User: The target is a cold-shock protein from Gammaproteobacteria. Its sequence is: MRDQGRLVEWFDEKGYGFIQPDDAEKERVFLHIKDFARPVPRPIIGCALEYLVILDERGRFRAQQVTYLKASQTRKALKPTKTQSSFQTSPWSAM

The starting binder is an antibody Fv, numbered sequentially along each chain: VH: QVQLQQPGAELVKPGASVKLSCKASGYTFTDASFHWVKQRPGRGLEWIGRIDVEVGAAAYNEKFKSKATLQVDKPSSTAYMQLSSLTSEDSAVYYCARRDRGEDGSYYYWGQGTTLTVSS VL: QAVVTQESALTTSPGETVTLTCRSSTGAIGTSIIANWVQEKPDHLFTGLIGGTSNRNPGVPARFSGSLIGDKAALTITGGQTEDEAIYFCALRSPVGVVFGGGTKLTVL

Predicted starting complex, target first:
């Protein structure tokens, strides 16, 4: 089963970042640029991703075979907590 | 080499709030995760929560969600935990522990702890 | 609600090998749960020993090793020394948080 989440942190000089799973209670998942299923340029914060999660030998939850998720496939239309439109107009949601 | 400095003791009155600090020195503050742990005599260790420094995202043990608030201040390289509505049950030693979220994500480095005494 | 179980106390002698264990009541250590080991010495001196099942923290003596044995995490001290007398906590990290075991008091006689 592939998980879905959004890229919320990216450390470009180090080549890694973190995915927030759609399940807000879950720990963020480590993602290295090489974990994308196909080579990508610099990943964009806020983008929706689909991935497998493994436990790596360094004790991290790590993403594997990462792909961009099309908007029609994302849980972004997820039954959002109906936080009013202000949620959608926040700088964070404008990604 | 990461070093974590916590004040040794805090004395506060019931009903007040306190803000405990954990000052980091070392290589990188922004890609770290800070965990907070409570220890009472004879009671072992309780995980309070963690905060990821770069975006300030925090997660909490359900038991502490209404008691603790975690914060970071990047300019001062300091993690904070605020405890509210203090009672004698909050008297304990509180530790911060840092984990590198990147290349050395396996390791935790512990502070020396702050002894909080809540007394009238 | 996961319960993390450790031996309450163990006794060993200098030069002997001892193994401490840690079990989760509900989780699969090593596949979805990460085991860490922490040493507490007198005056609340906490030292991280093992991260990610088997990775020793820098500066931790090689006599400390972490492993999986079946569904348990294990901390093995090979050739134990008198300064290893301490309380050893297992900390289990899942995607949603951390749960500590009750700690094992190791006595070295």
């Amino acid at each position: 089963m592939r998980d879905q989440g959004r890229l919320v942190e990216w450390f470009d000089e180090k080549g890694y970042g973190f995915i927030q799973p759609d399940d807000a209670e879950k720990e963020r998942v480590f993602l290295h640029i090489k974990d994308f299923a196909r080579p990508v340029p610099r990943p964009i914060i806020g983008c929706a991703l689909e991935y497998l999660v493994i436990l790596d030998e360094r004790g991290r939850f790590r993403a594997q075979q990462v792909t961009y998720l099309k908007a029609s496939q994302t849980r972004k239309a997820l039954k959002p907590t109906k936080t009013q439109s202000s949620f959608q107009t926040s700088p964070w949601s404008a990604m | 080499q990461v070093q974590l400095q916590q004040p040794g003791a805090e004395l506060v009155k019931p009903g007040a709030s306190v803000k405990l600090s954990c000052k980091a020195s070392g290589y990188t503050f922004t890609d770290a995760s800070f965990h907070w742990v409570k220890q009472r005599p004879g009671r072992g260790l309780e995980w309070i929560g963690r905060i990821d420094v770069e975006v300030g995202a925090a997660a909490y043990n359900e038991k502490f969600k209404s008691k603790a608030t975690l914060q970071v201040d990047k300019p001062s390289s300091t993690a904070y935990m605020q405890l509210s509505s203090l009672t004698s049950e909050d008297s304990a030693v509180y530790y911060c522990a840092r984990r590198d979220r990147g290349e050395d994500g396996s390791y935790y480095y512990w502070g020396q702890g702050t002894t909080l005494t809540v007394s009238s | 609600q996961a319960v993390v179980t450790q031996e309450s106390a163990l006794t060993t002698s200098p030069g002997e090998t001892v193994t401490l264990t840690c079990r989760s009541s509900t989780g699969a250590i090593g596949t979805s749960i990460i085991a860490n080991w922490v040493q507490e010495k007198p005056d609340h001196l906490f030292t991280g020993l093992i991260g990610g099942t088997s990775n020793r923290n820098p500066g931790v003596p090689a006599r400390f090793s972490g492993s999986l044995i079946g569904d348990k995490a294990a901390l093995t001290i090979t050739g134990g020394q008198t300064e290893d007398e301490a309380i050893y906590f297992c900390a289990l990290r899942s995607p949603v948080g951390v749960v500590f075991g009750g700690g094992t008091k190791l006595t070295v006689l």

Where is the binding site?

Advisor: It spans several target strands and their adjoining loops, mixing hydrophobic and charged side chains. All structures and outcomes here are model predictions, so experiments might show something different. Each variant is compared with the incumbent, the best design so far.

User: Heavy-chain Arg99 in CDR-H3 forms a salt bridge with target Glu27. What does R99G do to engagement?

Advisor: Predicted engagement is far weaker, so the starting design stays. The variant has no reliable modelled placement. Glycine cannot form the salt bridge, which suggests that this charge pair anchors the interface, though added loop flexibility could also matter.

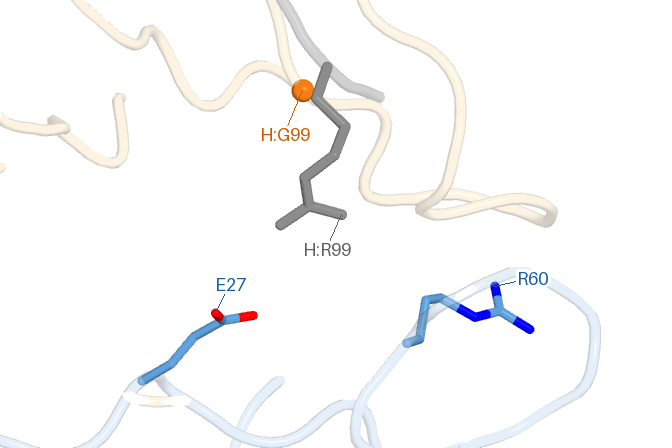
Heavy-chain R99G is overlaid on the earlier pose near target Glu27 and Arg60, with the old side chain gray, the new residue orange and the target's residues blue. Dashes in these pictures mark polar contacts in a single prediction; the text follows the consensus of the predictions, so the two can differ.

User: Light-chain Pro95 in CDR-L3 rests against target Lys26 and Phe61 and shares a backbone hydrogen bond with Glu27. Would P95R be preferred over the incumbent?

Advisor: No, neither is predicted to bind better, and proline stays. Arginine keeps those contacts, reaches target Val53 and pairs with Asp3, but sits near the positive Lys26. The pose shifts, gaining a salt bridge to target Lys14 and losing contacts with Arg60. Gains and losses may cancel.

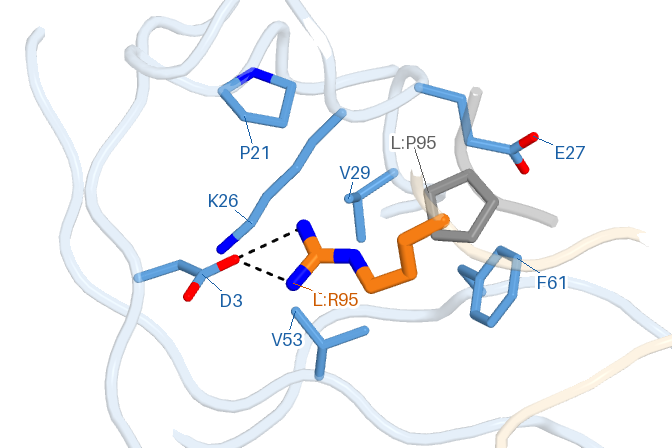
Light-chain P95R is shown with target Asp3, Lys26, Glu27, Val53 and Phe61.

User: Light-chain Gly52 in CDR-L2 grazes target Glu57 and Gly59. Does G52Y raise, lower or preserve binding?

Advisor: It lowers predicted binding and is dropped. Tyrosine lies against target Arg58 and Gly59 and hydrogen-bonds to the Arg58 backbone. However, light-chain Ile34 loses target Arg60, and light-chain Pro95 loses target Lys26. The bulky ring may disturb the fit elsewhere.

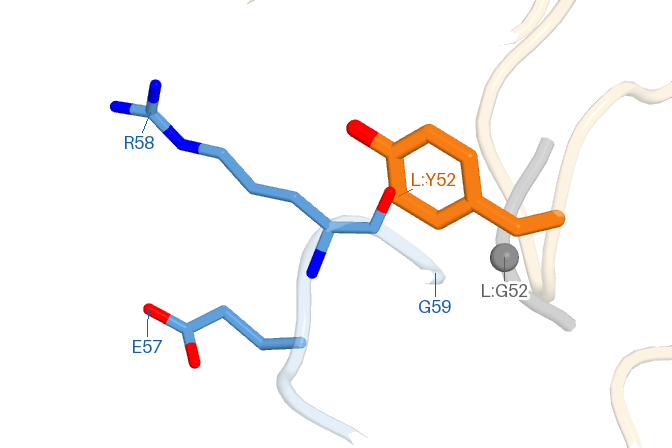
Light-chain G52Y is shown with target Glu57, Arg58 and Gly59.

User: Heavy-chain Glu54 in CDR-H2 sits against target Glu9. Does E54L alter the binder's hold?

Advisor: The predicted hold becomes firmer, making this the incumbent. Leucine contacts target Val8, Glu9 and Arg28, and heavy-chain Val55 now meets Val8 too. The likely benefit is trading an acid beside another acid for hydrophobic packing.

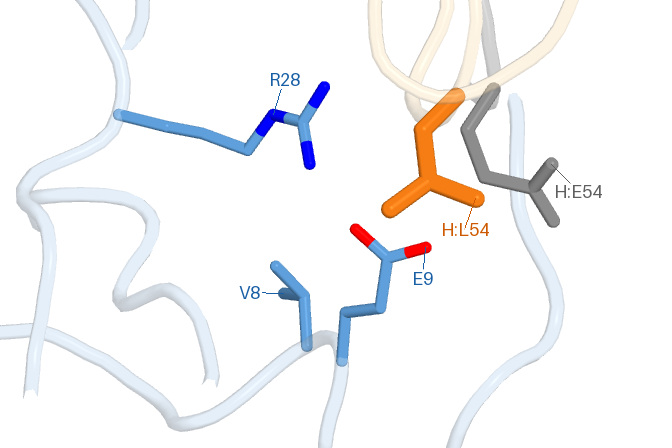
Heavy-chain E54L is shown with target Val8, Glu9 and Arg28, with the old binder overlaid on the new pose.

User: Heavy-chain Ala57 in CDR-H2 brushes target Ala24, and light-chain Ile33 in CDR-L1 brushes target Leu55. Does combining heavy-chain A57S with light-chain I33L outperform the incumbent?

Advisor: It does in the predictions, and both changes carry forward. The serine only skims target Gln20 and Ala24, and the leucine still skims Leu55. The pose shifts, and heavy-chain Asp31 loses a salt bridge with target Arg28. These contacts don't explain the gain, and neither change can be credited alone.

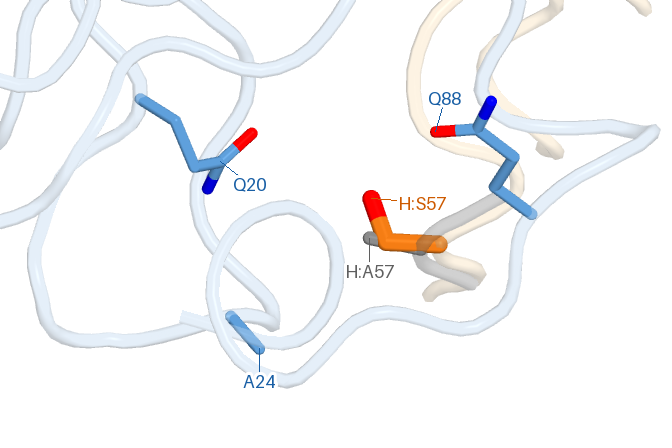
Heavy-chain A57S is shown with target Gln20, Ala24 and Gln88.

User: Heavy-chain Arg101 in CDR-H3 leans on target Phe18, close to Arg28. How does R101Y change binding?

Advisor: It boosts predicted binding and joins the incumbent. Tyrosine lies against both residues. As the pose shifts, heavy-chain Asp31 regains its salt bridge, heavy-chain Val55 reaches target Gln20, and the heavy-chain Gly102 backbone hydrogen-bonds to target Arg60. A neutral ring probably relieves repulsion between the arginines while offering a flat packing surface.

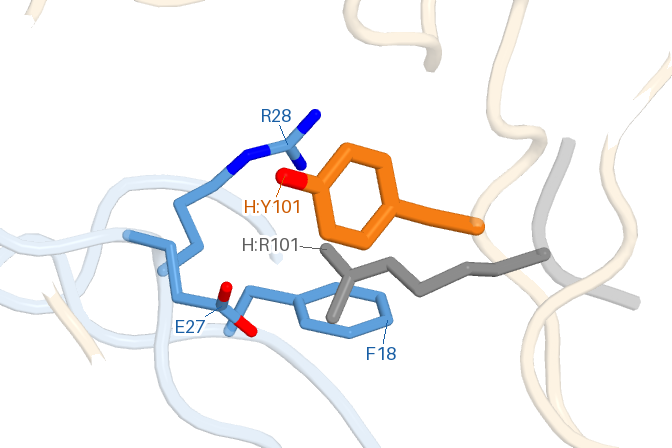
Heavy-chain R101Y is shown with target Phe18, Glu27 and Arg28.

User: Heavy-chain Leu54 contacts target Val8, Glu9 and Arg28. What is the consequence of L54S?

Advisor: Weaker engagement is expected, so leucine stays. Serine hydrogen-bonds to target Arg28 but gives up the packing, and heavy-chain Ser57 loses a hydrogen bond to the target Ala24 backbone. Apparently this position benefits from nonpolar bulk as well as the absence of negative charge.

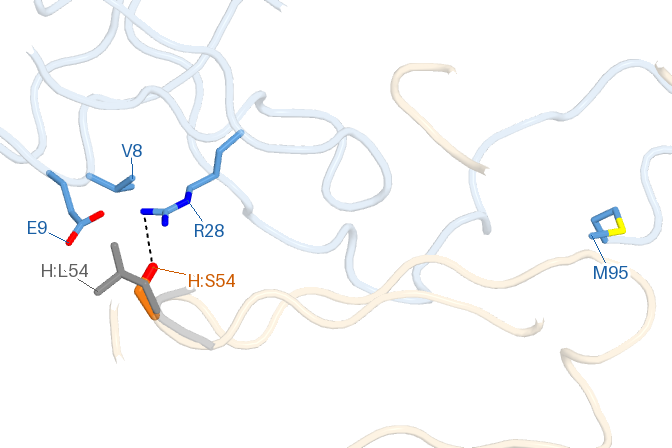
Heavy-chain L54S is shown with target Val8, Glu9, Arg28 and Met95.

User: Light-chain Leu33 lightly touches target Leu55, and light-chain Ser54 in CDR-L2 grazes target Glu57. Would L33Q with S54G be preferred?

Advisor: No, predicted binding is about equal, and neither is kept. Glutamine still just reaches target Leu55, while glycine makes no lasting contact. Both positions seem to have little contact to lose.

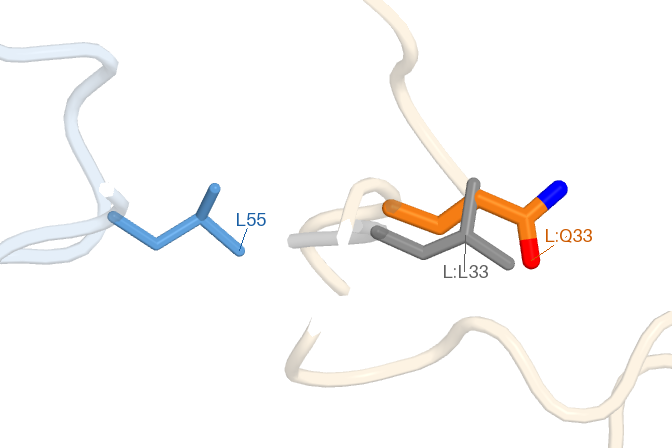
Light-chain L33Q is shown with target Leu55.

User: Light-chain Ser32 in CDR-L1 skims target Leu55 and Phe61. Does S32E raise, lower or preserve binding?

Advisor: It preserves computed binding, and serine stays. Glutamate meets the same residues just as faintly, so its charge probably finds no partner.

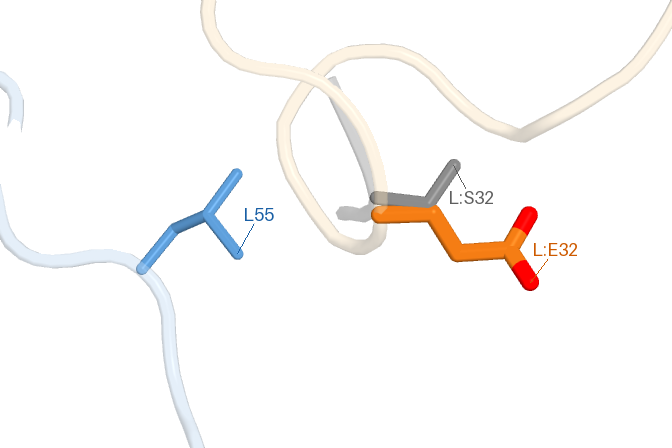
Light-chain S32E is shown with target Leu55.

User: With heavy-chain Leu54 against target Val8, Glu9 and Arg28, does L54V alter the hold?

Advisor: The modelled hold is essentially unaffected, and leucine remains. Valine loses target Val8 but still sits against Glu9 and Arg28. Given the results with glutamate and serine, nonpolar contact with those two side chains seems more important than leucine's extra reach.

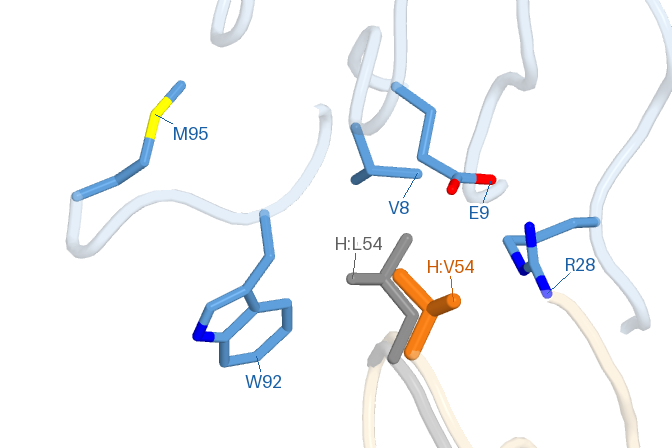
Heavy-chain L54V is shown with target Val8, Glu9, Arg28, Trp92 and Met95.

User: Heavy-chain Asp104 in CDR-H3 makes a salt bridge and a backbone hydrogen bond with target Arg58. Does D104S outperform the incumbent?

Advisor: No, predicted performance is on par, so aspartate stays. Serine keeps the backbone bond without the salt bridge, suggesting that this charge pair is dispensable.

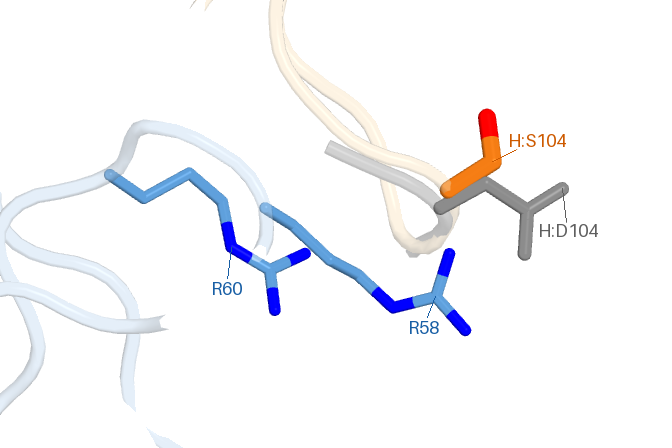
Heavy-chain D104S is shown with target Arg58 and Arg60.

User: Light-chain Val96 in CDR-L3 rests on target Glu25 and Lys26. How does V96R change binding?

Advisor: It leaves predicted binding much as it is, and valine stays. Arginine forms salt bridges with target Asp23 and Glu25 but lies against the positive Lys26. Repulsion and the cost of shedding water may offset the attraction.

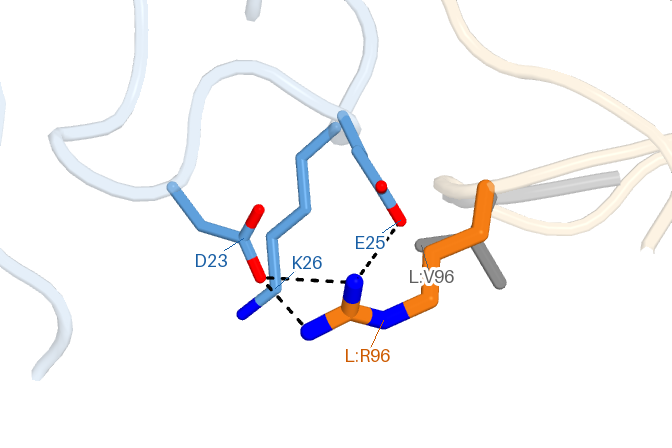
Light-chain V96R is shown with target Asp23, Glu25 and Lys26.

User: Light-chain Ser94 in CDR-L3 has marginal contact with target Glu27 and Phe61. What follows from S94A?

Advisor: Probably no change in predicted engagement, so the incumbent stands. Alanine makes the same faint contacts, implying that the hydroxyl adds little.

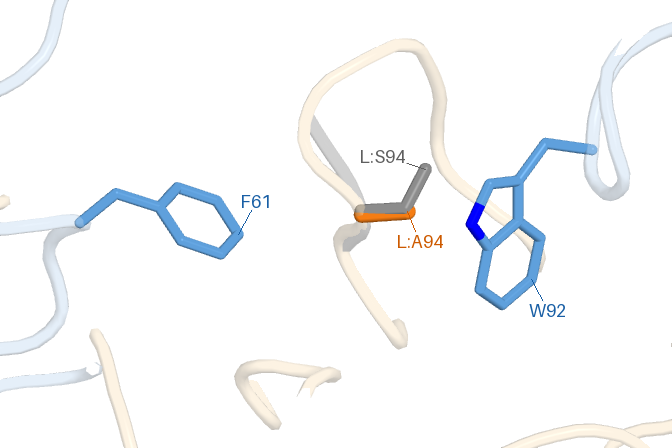
Light-chain S94A is shown with target Phe61 and Trp92, with the old binder overlaid on the new pose.

User: Heavy-chain Ser57 now sits against target Ala24 and hydrogen-bonds to its backbone. Would S57G be preferred?

Advisor: No, neither is expected to bind better, and serine stays. Glycine loses the bond and hardly reaches target Ala24, so that bond appears to contribute little.

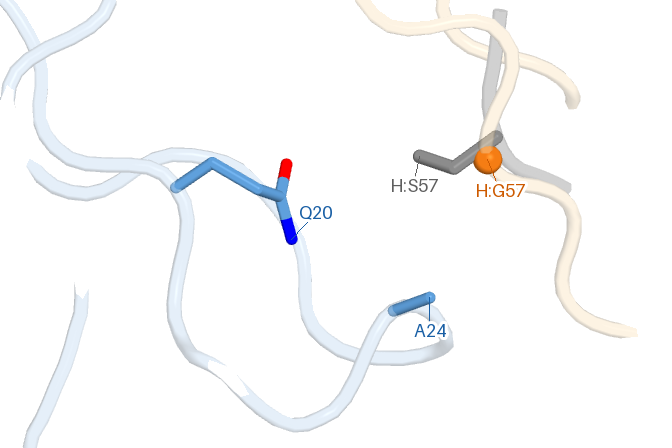
Heavy-chain S57G is shown with target Gln20 and Ala24.

User: Light-chain Gly51, in the framework, brushes target Gly59. Does G51Y raise, lower or preserve binding?

Advisor: It preserves modelled binding and is not adopted. Tyrosine hydrogen-bonds to target Arg58, but light-chain Asn55 loses its packing there, as does heavy-chain Asp52 on target Arg28. The exchange looks roughly even.

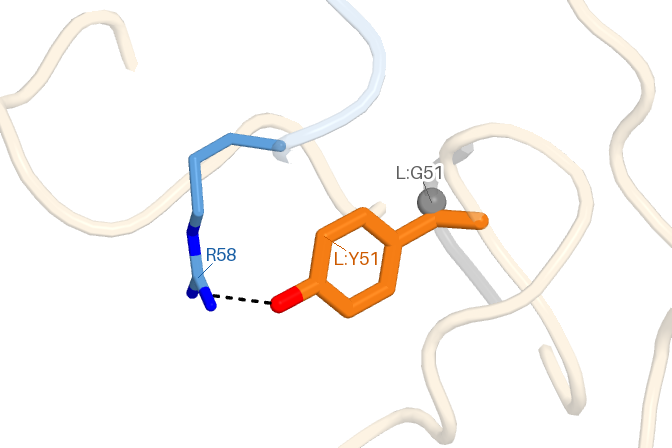
Light-chain G51Y is shown with target Arg58.

User: Which design is best overall?

Advisor: The one carrying heavy-chain E54L, A57S and R101Y with light-chain I33L. It is predicted to bind far better than the start, with a confidently modelled interface. Its sequence is: VH: QVQLQQPGAELVKPGASVKLSCKASGYTFTDASFHWVKQRPGRGLEWIGRIDVLVGSAAYNEKFKSKATLQVDKPSSTAYMQLSSLTSEDSAVYYCARRDYGEDGSYYYWGQGTTLTVSS VL: QAVVTQESALTTSPGETVTLTCRSSTGAIGTSLIANWVQEKPDHLFTGLIGGTSNRNPGVPARFSGSLIGDKAALTITGGQTEDEAIYFCALRSPVGVVFGGGTKLTVL

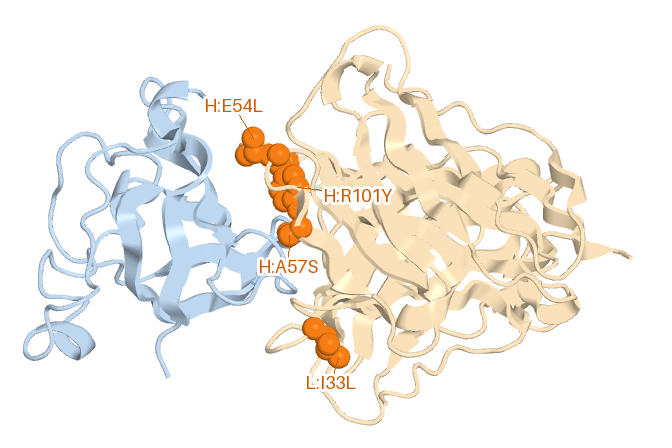
The final complex shows the target in pale blue and the binder in pale orange, with side chains that differ from the start as orange spheres.

User: What does this target want from a binder?

Advisor: The predictions favor arginine at heavy-chain 99 to pair with target Glu27. Around target Arg28, they favor leucine or valine at heavy-chain 54 and a neutral aromatic, tyrosine, at heavy-chain 101, which also meets target Phe18.

In the modelled interface, light-chain Arg93 also pairs with target Glu27, light-chain Ile34 covers target Leu55 and Phe61, and the CDR-H3 backbone bonds to target Arg58 and Arg60, though no variant isolates these contacts.

The predictions argue against glycine at heavy-chain 99, glutamate or serine at heavy-chain 54, a positive charge at heavy-chain 101, and a bulky ring at light-chain 52. They show no clear reward for adding salt bridges through arginines placed beside target Lys26.